A phenylalanine on a helix, flanked by acidic residues, marked the site on SH3 domain-binding glutamic acid-rich-like protein 3 against which a nanobody was designed. All structures and binding outcomes described here were predicted by computer, and none was measured.

Target sequence: MGVIVYVSSVSSSTELKKHQQKITMVLDGKKIPYEVKDIASSEEAKTEMKHLAGVDAHPPQIANDNVYCGDFFGFDEAVESEELTQFLKL

Starting nanobody: EVQLVESGGGLVQPGGSLTLSCAASGFTFSIYSMAWYRQAPGKKRELVAGILSDGITSYMDSVKGRFTISRDNAKNSVYLQMNSLRAEDTAVYYCAARNMDIDSERYWGQGTLVTVSS

Backbone model:
Amino acid sequence: MGVIVYVSSVSSSTELKKHQQKITMVLDGKKIPYEVKDIASSEEAKTEMKHLAGVDAHPPQIANDNVYCGDFFGFDEAVESEELTQFLKL
Amino acid sequence: EVQLVESGGGLVQPGGSLTLSCAASGFTFSIYSMAWYRQAPGKKRELVAGILSDGITSYMDSVKGRFTISRDNAKNSVYLQMNSLRAEDTAVYYCAARNMDIDSERYWGQGTLVTVSS
């Protein structure tokens, strides 16, 4: 059981790279355990992400215990409104 | 000074459509991500749709397939096309802008009311 962050190590967008970094930085700072899965190096991770978030989904995506939590827009809103625990389904 | 001015709200019947617009000024629009939020009476504000500076979009589940966010950097504007409207879409809709490298908080518009009612 745990938080999973799906990322891509070969992002074509500077903004997406910053979103991925923001997620891990916040989780590290709040000492929330999580696993990173890189869809650029794992077809299984890519398939998992698209199953959870949709076939058109772009990284980063966040899940817990195979339950979809949301993308960066949802994460960022949860941080700002102090509802991150609820967003992460912890 | 940053300004975000929403327009296009109004009264519409279920199944109808509206286009919301947000005109922006006072910042470099092309490097900001833009979003639409909504708040119904007695409920917390929720993210409806977002669009990155490069055009990548995100939608809440309940509006996927019905709403489309778009941006026009030449006009410093972001749009929300709302189709197949339902009573639960009734809310004040707010335009928001953010660039995490420049600002610690979002800029917000004043809101435009959308009422979906028979």

Residues were numbered sequentially along each chain, not by an antibody scheme. In the starting model that phenylalanine, target F73, lay against binder L47, L52 and S58. The binder's framework reached target E77 through Y37 and target E83 through K44. Its CDR2 loop covered target E15, L16 and H19, while CDR3 presented arginines to target D76 and E80. Each candidate was made from the best design so far and compared with it.

R106Q, in CDR3, was predicted to be very harmful. The arginine had formed salt bridges with target D76 and E80, and with glutamine the model could not place the binder reliably. Glutamine can donate hydrogen bonds but has no charge, suggesting that this acidic patch needed a positive partner.

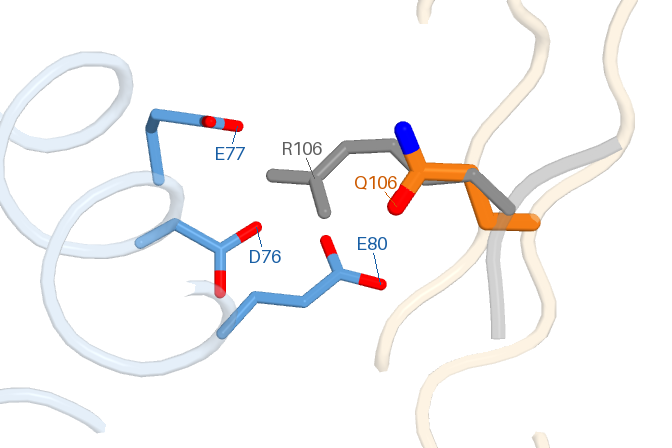
R106Q laid onto the earlier pose near target D76, E77 and E80, with the old side chain gray, the new one orange and target residues blue. Each close-up shows one of several predicted models, with close polar atoms joined by dashes; the discussion ignores those that don't recur across predictions.

S58R, in CDR2, was disfavored by the calculation. The serine had hydrogen-bonded to target D71 while resting against target F73, and the candidate had no dependable pose. Arginine could in principle pair with an aspartate, but it may have been too long for this space.

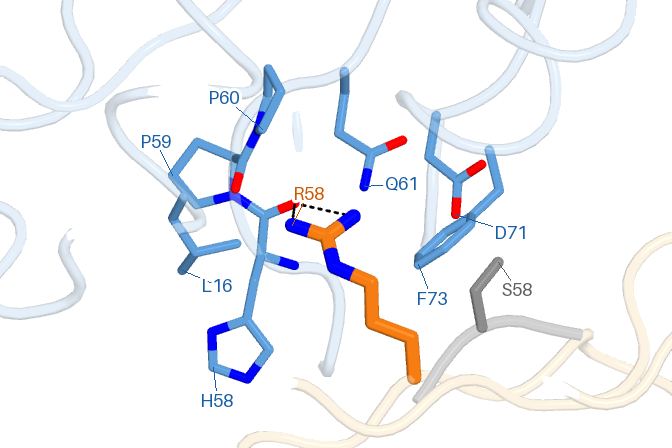
S58R among target residues including H58, D71 and F73.

D54M, also in CDR2, was computed to be favorable and was carried forward. The aspartate had only grazed target S13, whereas methionine lightly touched target S13, E15 and L16. With contacts so slight, the benefit may have come as much from removing a negative charge near target E15 as from adding nonpolar surface.

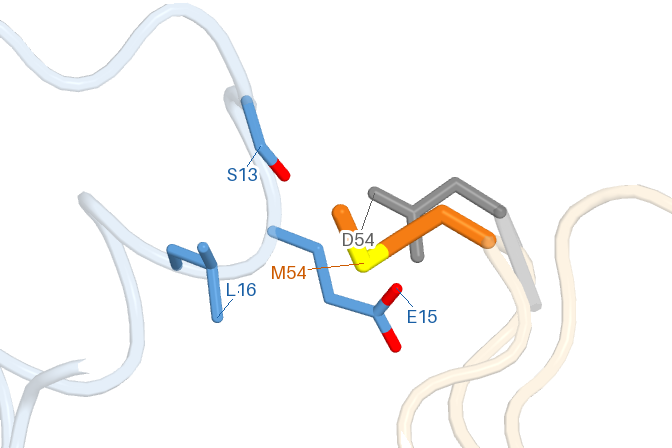
D54M beside target S13, E15 and L16.

S58L made the nanobody much less likely to bind, by the model. No reliable pose was found. Leucine might have suited the ring of target F73, but it is bulkier than serine and lacks the hydroxyl that had bonded to target D71, and either difference could have mattered.

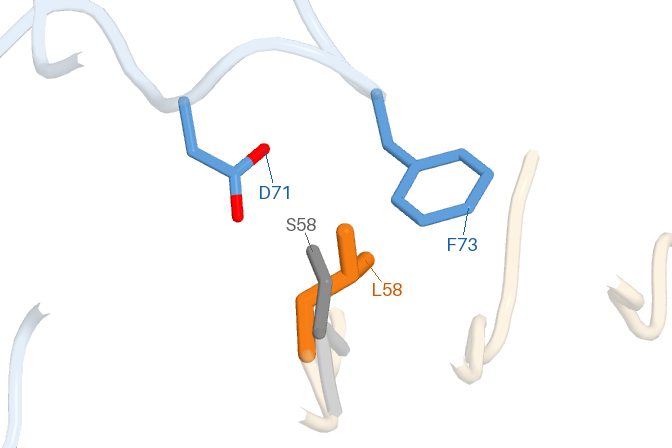
S58L beside target D71 and F73.

S53D, in CDR2, was predicted to be harmful. The serine had held target E15 through both backbone and side-chain hydrogen bonds. Aspartate lost these and set its own negative charge close to that glutamate, probably turning an attraction into a repulsion.

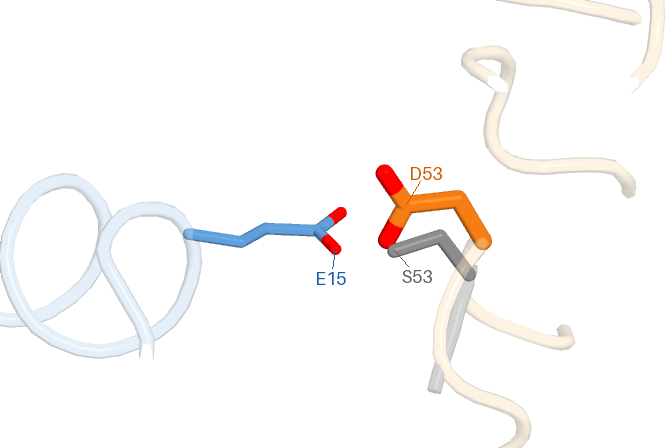
S53D next to target E15.

The calculation disfavored L52Y/M100S/D101G, which spanned CDR2 and CDR3. Tyrosine kept the leucine's contacts with target E15, H19 and F73 and added L16. Binder position 100 shifted from target K22 and F72 to E15 and K18, and glycine gave up the aspartate's salt bridge with target K18. Elsewhere, binder S33 and I102 gained contacts, but binder Y37 lost its hydrogen bond to target E77. The cost could not be assigned to any one mutation.

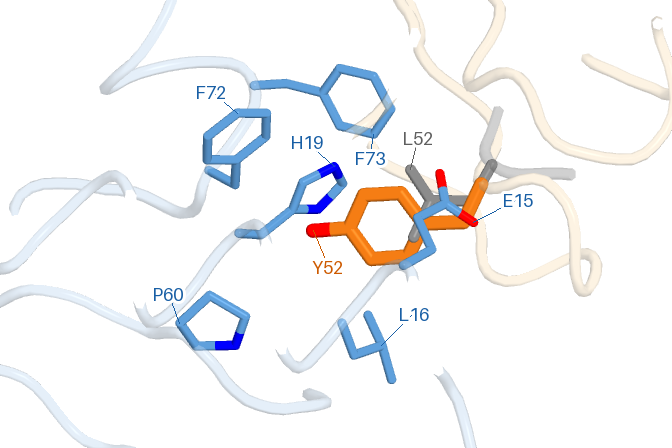
L52Y among target residues including E15, L16, H19 and F73.

R98H, in CDR3, was computed to be unfavorable. The arginine had formed a salt bridge with target D76, despite lying near the positive target K22. The shorter, mostly neutral histidine hydrogen-bonded to that aspartate and leaned on target F73. The salt bridge was apparently worth more than the added packing and the relief from repulsion.

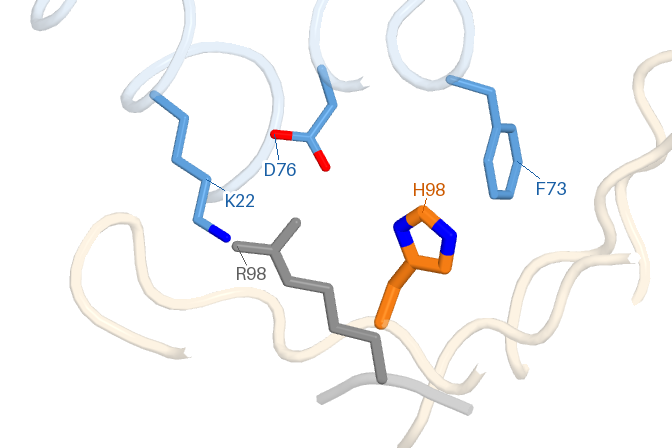
R98H with target K22, F73 and D76.

I31T/Y32K/L52H, across CDR1 and CDR2, was predicted to be helpful and became the best design so far, with M54 retained. Binder positions 31 and 32, previously without steady contacts, now brushed target E15. Histidine kept the leucine's packing against target H19 and F73 and exchanged E15 for L16. The unchanged binder S33 gained hydrogen bonds to target E15 and contact with F73. Similar S33 contacts had appeared in disfavored candidates, so they were unlikely to be the whole explanation.

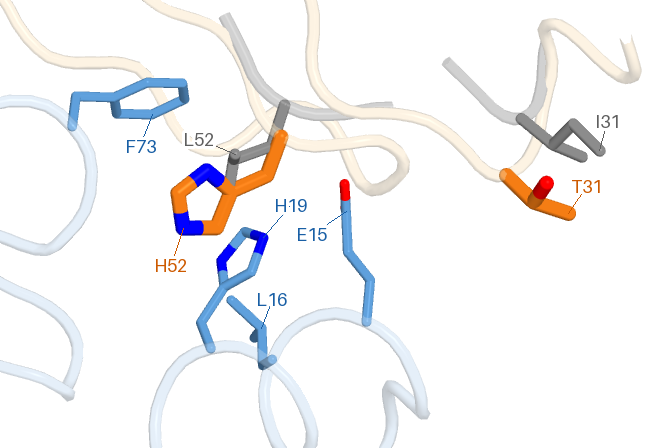
L52H and I31T with target E15, L16, H19 and F73.

T31Q/H52N/S53Q was strongly disfavored by the calculation, and no trustworthy pose emerged. It replaced both the ring lying against target L16, H19 and F73 and the serine bonded to target E15. These seemed likelier causes than the loss of the peripheral threonine, although the effects were not separated.

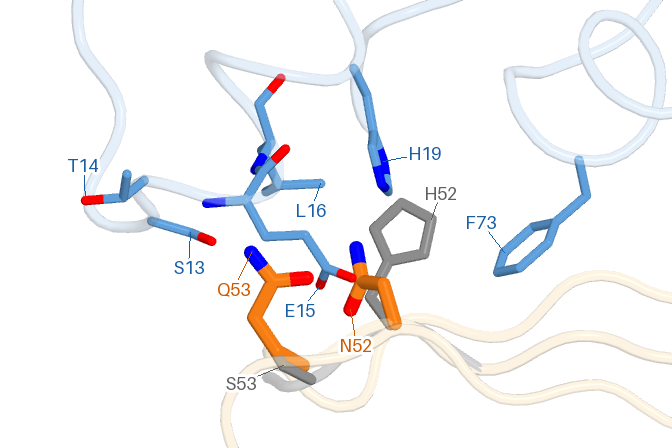
H52N and S53Q laid onto the earlier pose near target E15, L16, H19 and F73.

With S58I, binding was much less likely, by the model. Isoleucine still met target F73 but could not hydrogen-bond to target D71. Binder Y37 also lost its bond to target E77, and a new salt bridge from binder R98 to target E80 did not compensate. Together with the arginine and leucine results, this pointed to a need for a small hydroxyl side chain.

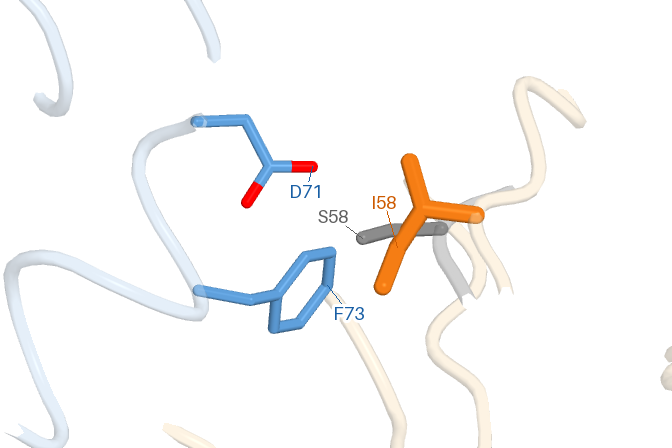
S58I beside target D71 and F73.

N99P, in CDR3, was favored by the calculation and was kept. Neither asparagine nor proline made steady contact with the target, but their neighbors rearranged. Binder R98 gained packing and a salt bridge with target E80, and binder I102 reached target H19, while binder M100 withdrew from target K18, H19 and K22. Proline restricts the backbone and may have held the loop in a more suitable shape.

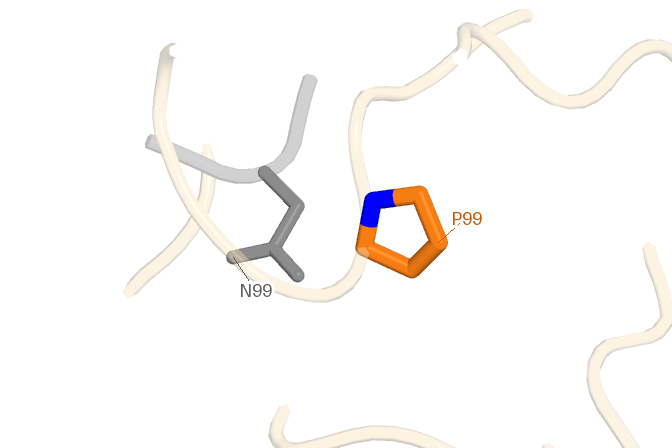
N99P, with no target residue close enough to be drawn.

S53R/R98N/R106W was computed to be highly unfavorable, and the binder had no convincing placement. The serine bonded to target E15 was gone, as were both arginines, which between them had bridged target D76, E77 and E80. The outcome agreed with the earlier single mutations at all three positions.

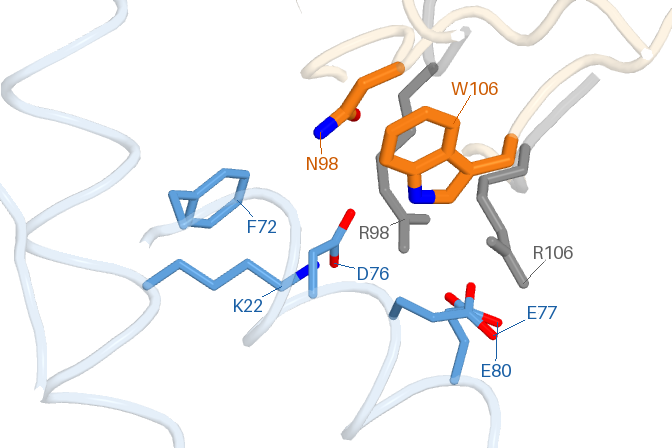
R98N and R106W laid onto the earlier pose near target K22, D76, E77 and E80.

E105K, in CDR3, was predicted to be harmless but offered no gain and was not kept. Neither side chain touched the target consistently. Added positive charge seemed to count for little without an acidic partner in reach.

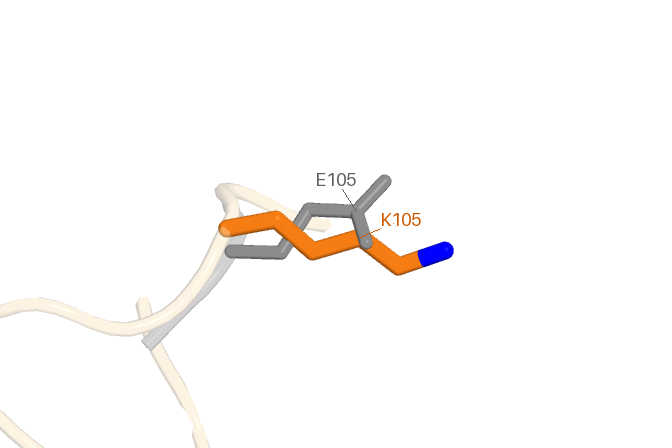
E105K, with no target residue near enough to be shown.

The calculation strongly disfavored S58L/D103W/R106H. Leucine lay against target D71 and F73 without the serine's hydrogen bond, and histidine reduced the arginine's salt bridges with target E77 and E80 to a hydrogen bond with E80. Tryptophan spread over target K22, M25 and V26, where aspartate had scarcely reached K22. Its own effect remained unknown, since it accompanied changes at two positions already found sensitive.

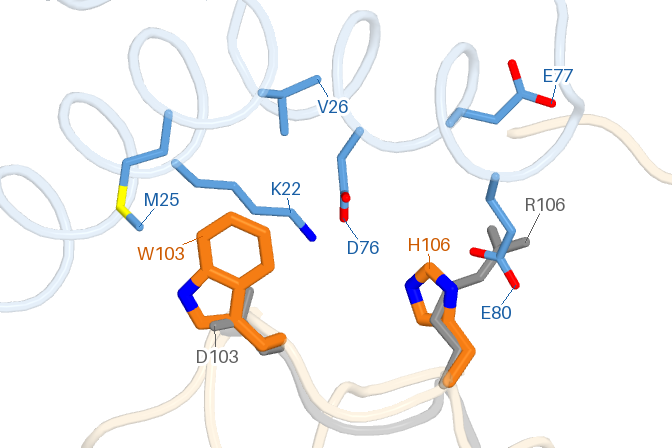
R106H and D103W with target K22, M25, V26, D76, E77 and E80.

K32Y/H52L/M54E was predicted to be very harmful. It restored two starting residues, of which tyrosine only skimmed target E15, as lysine had, and leucine added target E15 and F73 to the histidine's contacts. Glutamate hydrogen-bonded to target S13 and stayed against L16, but returned a negative charge to binder position 54. Binder S33 lost contact with target F73, and binder R98 lost its salt bridge with target E80. This candidate alone could not show which mutation was responsible.

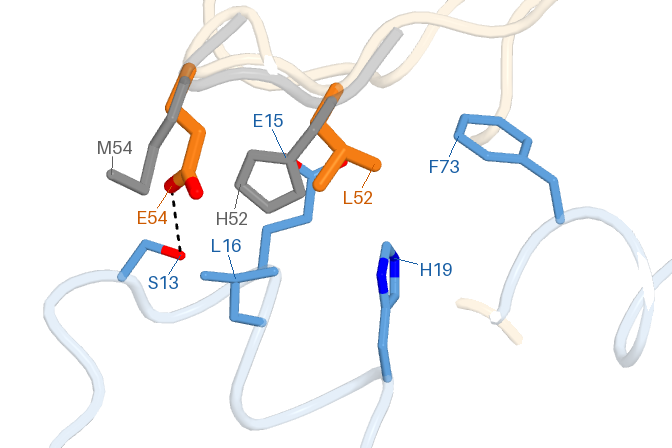
H52L and M54E with target S13, E15, L16, H19 and F73.

K32Y on its own left the nanobody far less likely to bind, by the model, and could thus have accounted for the preceding result. Both residues made only glancing contact with target E15, so direct contacts did not explain the size of the effect. Lysine may have attracted that glutamate at a distance or supported the neighboring loops. With tyrosine, binder Y37, R98 and I102 lost contacts with target E77, E80 and F72, respectively, while binder M100 settled against target E15 and K18.

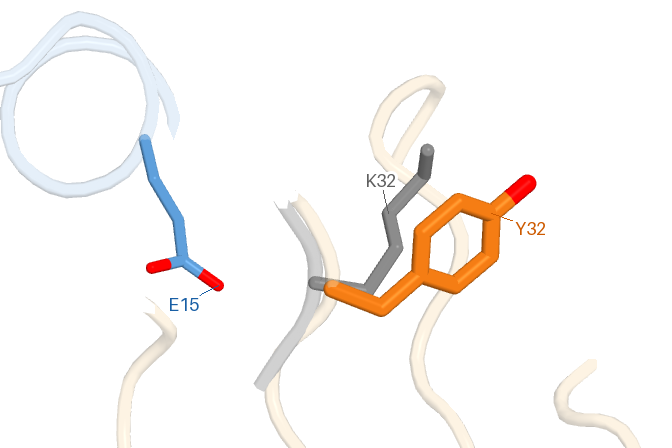
K32Y near target E15.

S33F/M34L/I56H was computed to be highly unfavorable and gave no reliable pose. The serine had hydrogen-bonded to target E15 beside F73, the methionine had hardly met the target, and the isoleucine had rested on target L16 and H58. Crowding by the new phenylalanine was a plausible cause, but was not tested alone.

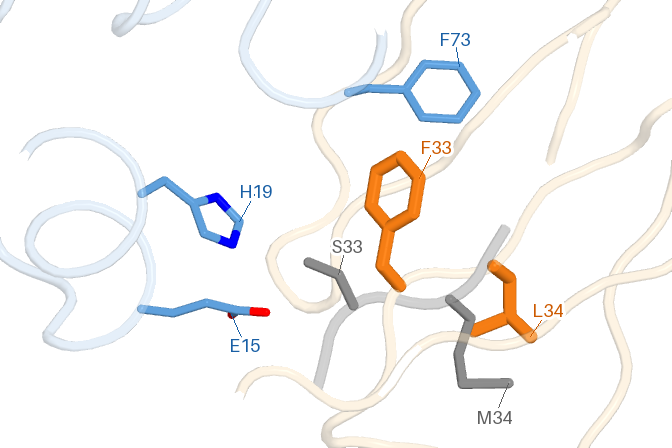
S33F and M34L with target E15, H19 and F73.

T31E, in CDR1, was computed to be neutral and was not carried forward. Threonine and glutamate both lay at the fringe of target E15. This position tolerated an acid where binder position 53 had not, presumably because the side chain could point away.

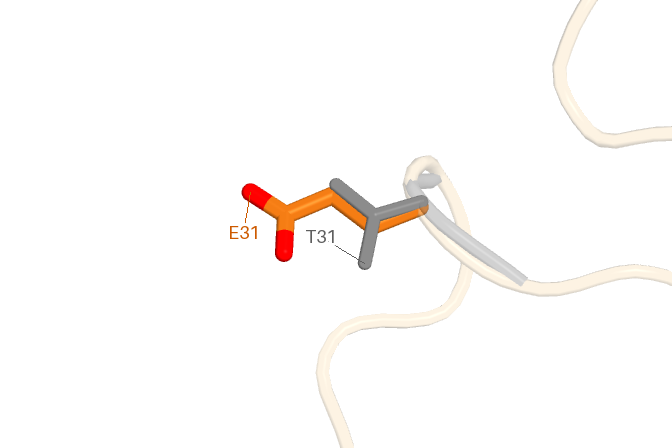
T31E, with no target residue close enough to be drawn.

The best design overall carried I31T/Y32K/L52H/D54M/N99P. By the model, it was far more likely to bind than the starting nanobody, and its interface was predicted with confidence.

Final nanobody: EVQLVESGGGLVQPGGSLTLSCAASGFTFSTKSMAWYRQAPGKKRELVAGIHSMGITSYMDSVKGRFTISRDNAKNSVYLQMNSLRAEDTAVYYCAARPMDIDSERYWGQGTLVTVSS

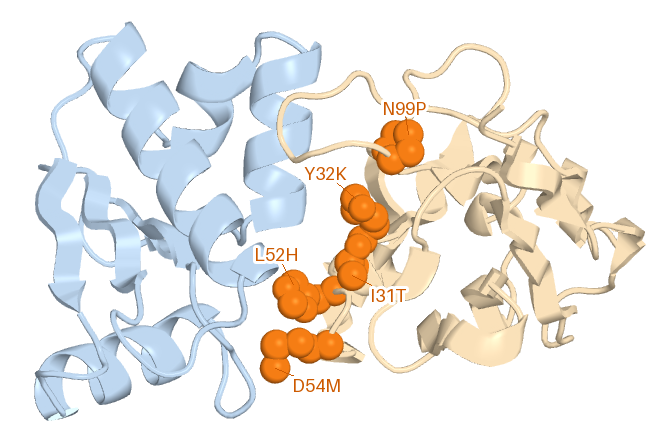
The whole final complex, with the target pale blue, the binder pale orange and side chains that differ from the start as orange spheres.

The predictions favored a binder that met the acidic helix at target D76, E77 and E80 with arginines at positions 98 and 106. They also favored small hydrogen-bonding side chains, with binder S58 facing target D71 and F73, and binder S53, probably aided by S33, holding target E15. Binder H52, M54 and I56 covered the surface around target L16, and binder I102 lay against target H19, K22 and F72. Framework residues Y37, K44 and L47 completed the interface but were never varied. Lysine at binder position 32 and proline at 99 were preferred despite little or no direct contact, whereas positions 31 and 105 each tolerated a change of charge. The predictions argued against replacing either arginine, putting a larger residue without a hydroxyl at binder position 58, placing an acid at 53, or returning tyrosine to 32. Extra packing did not rescue the candidates that gave up key salt bridges or hydrogen bonds.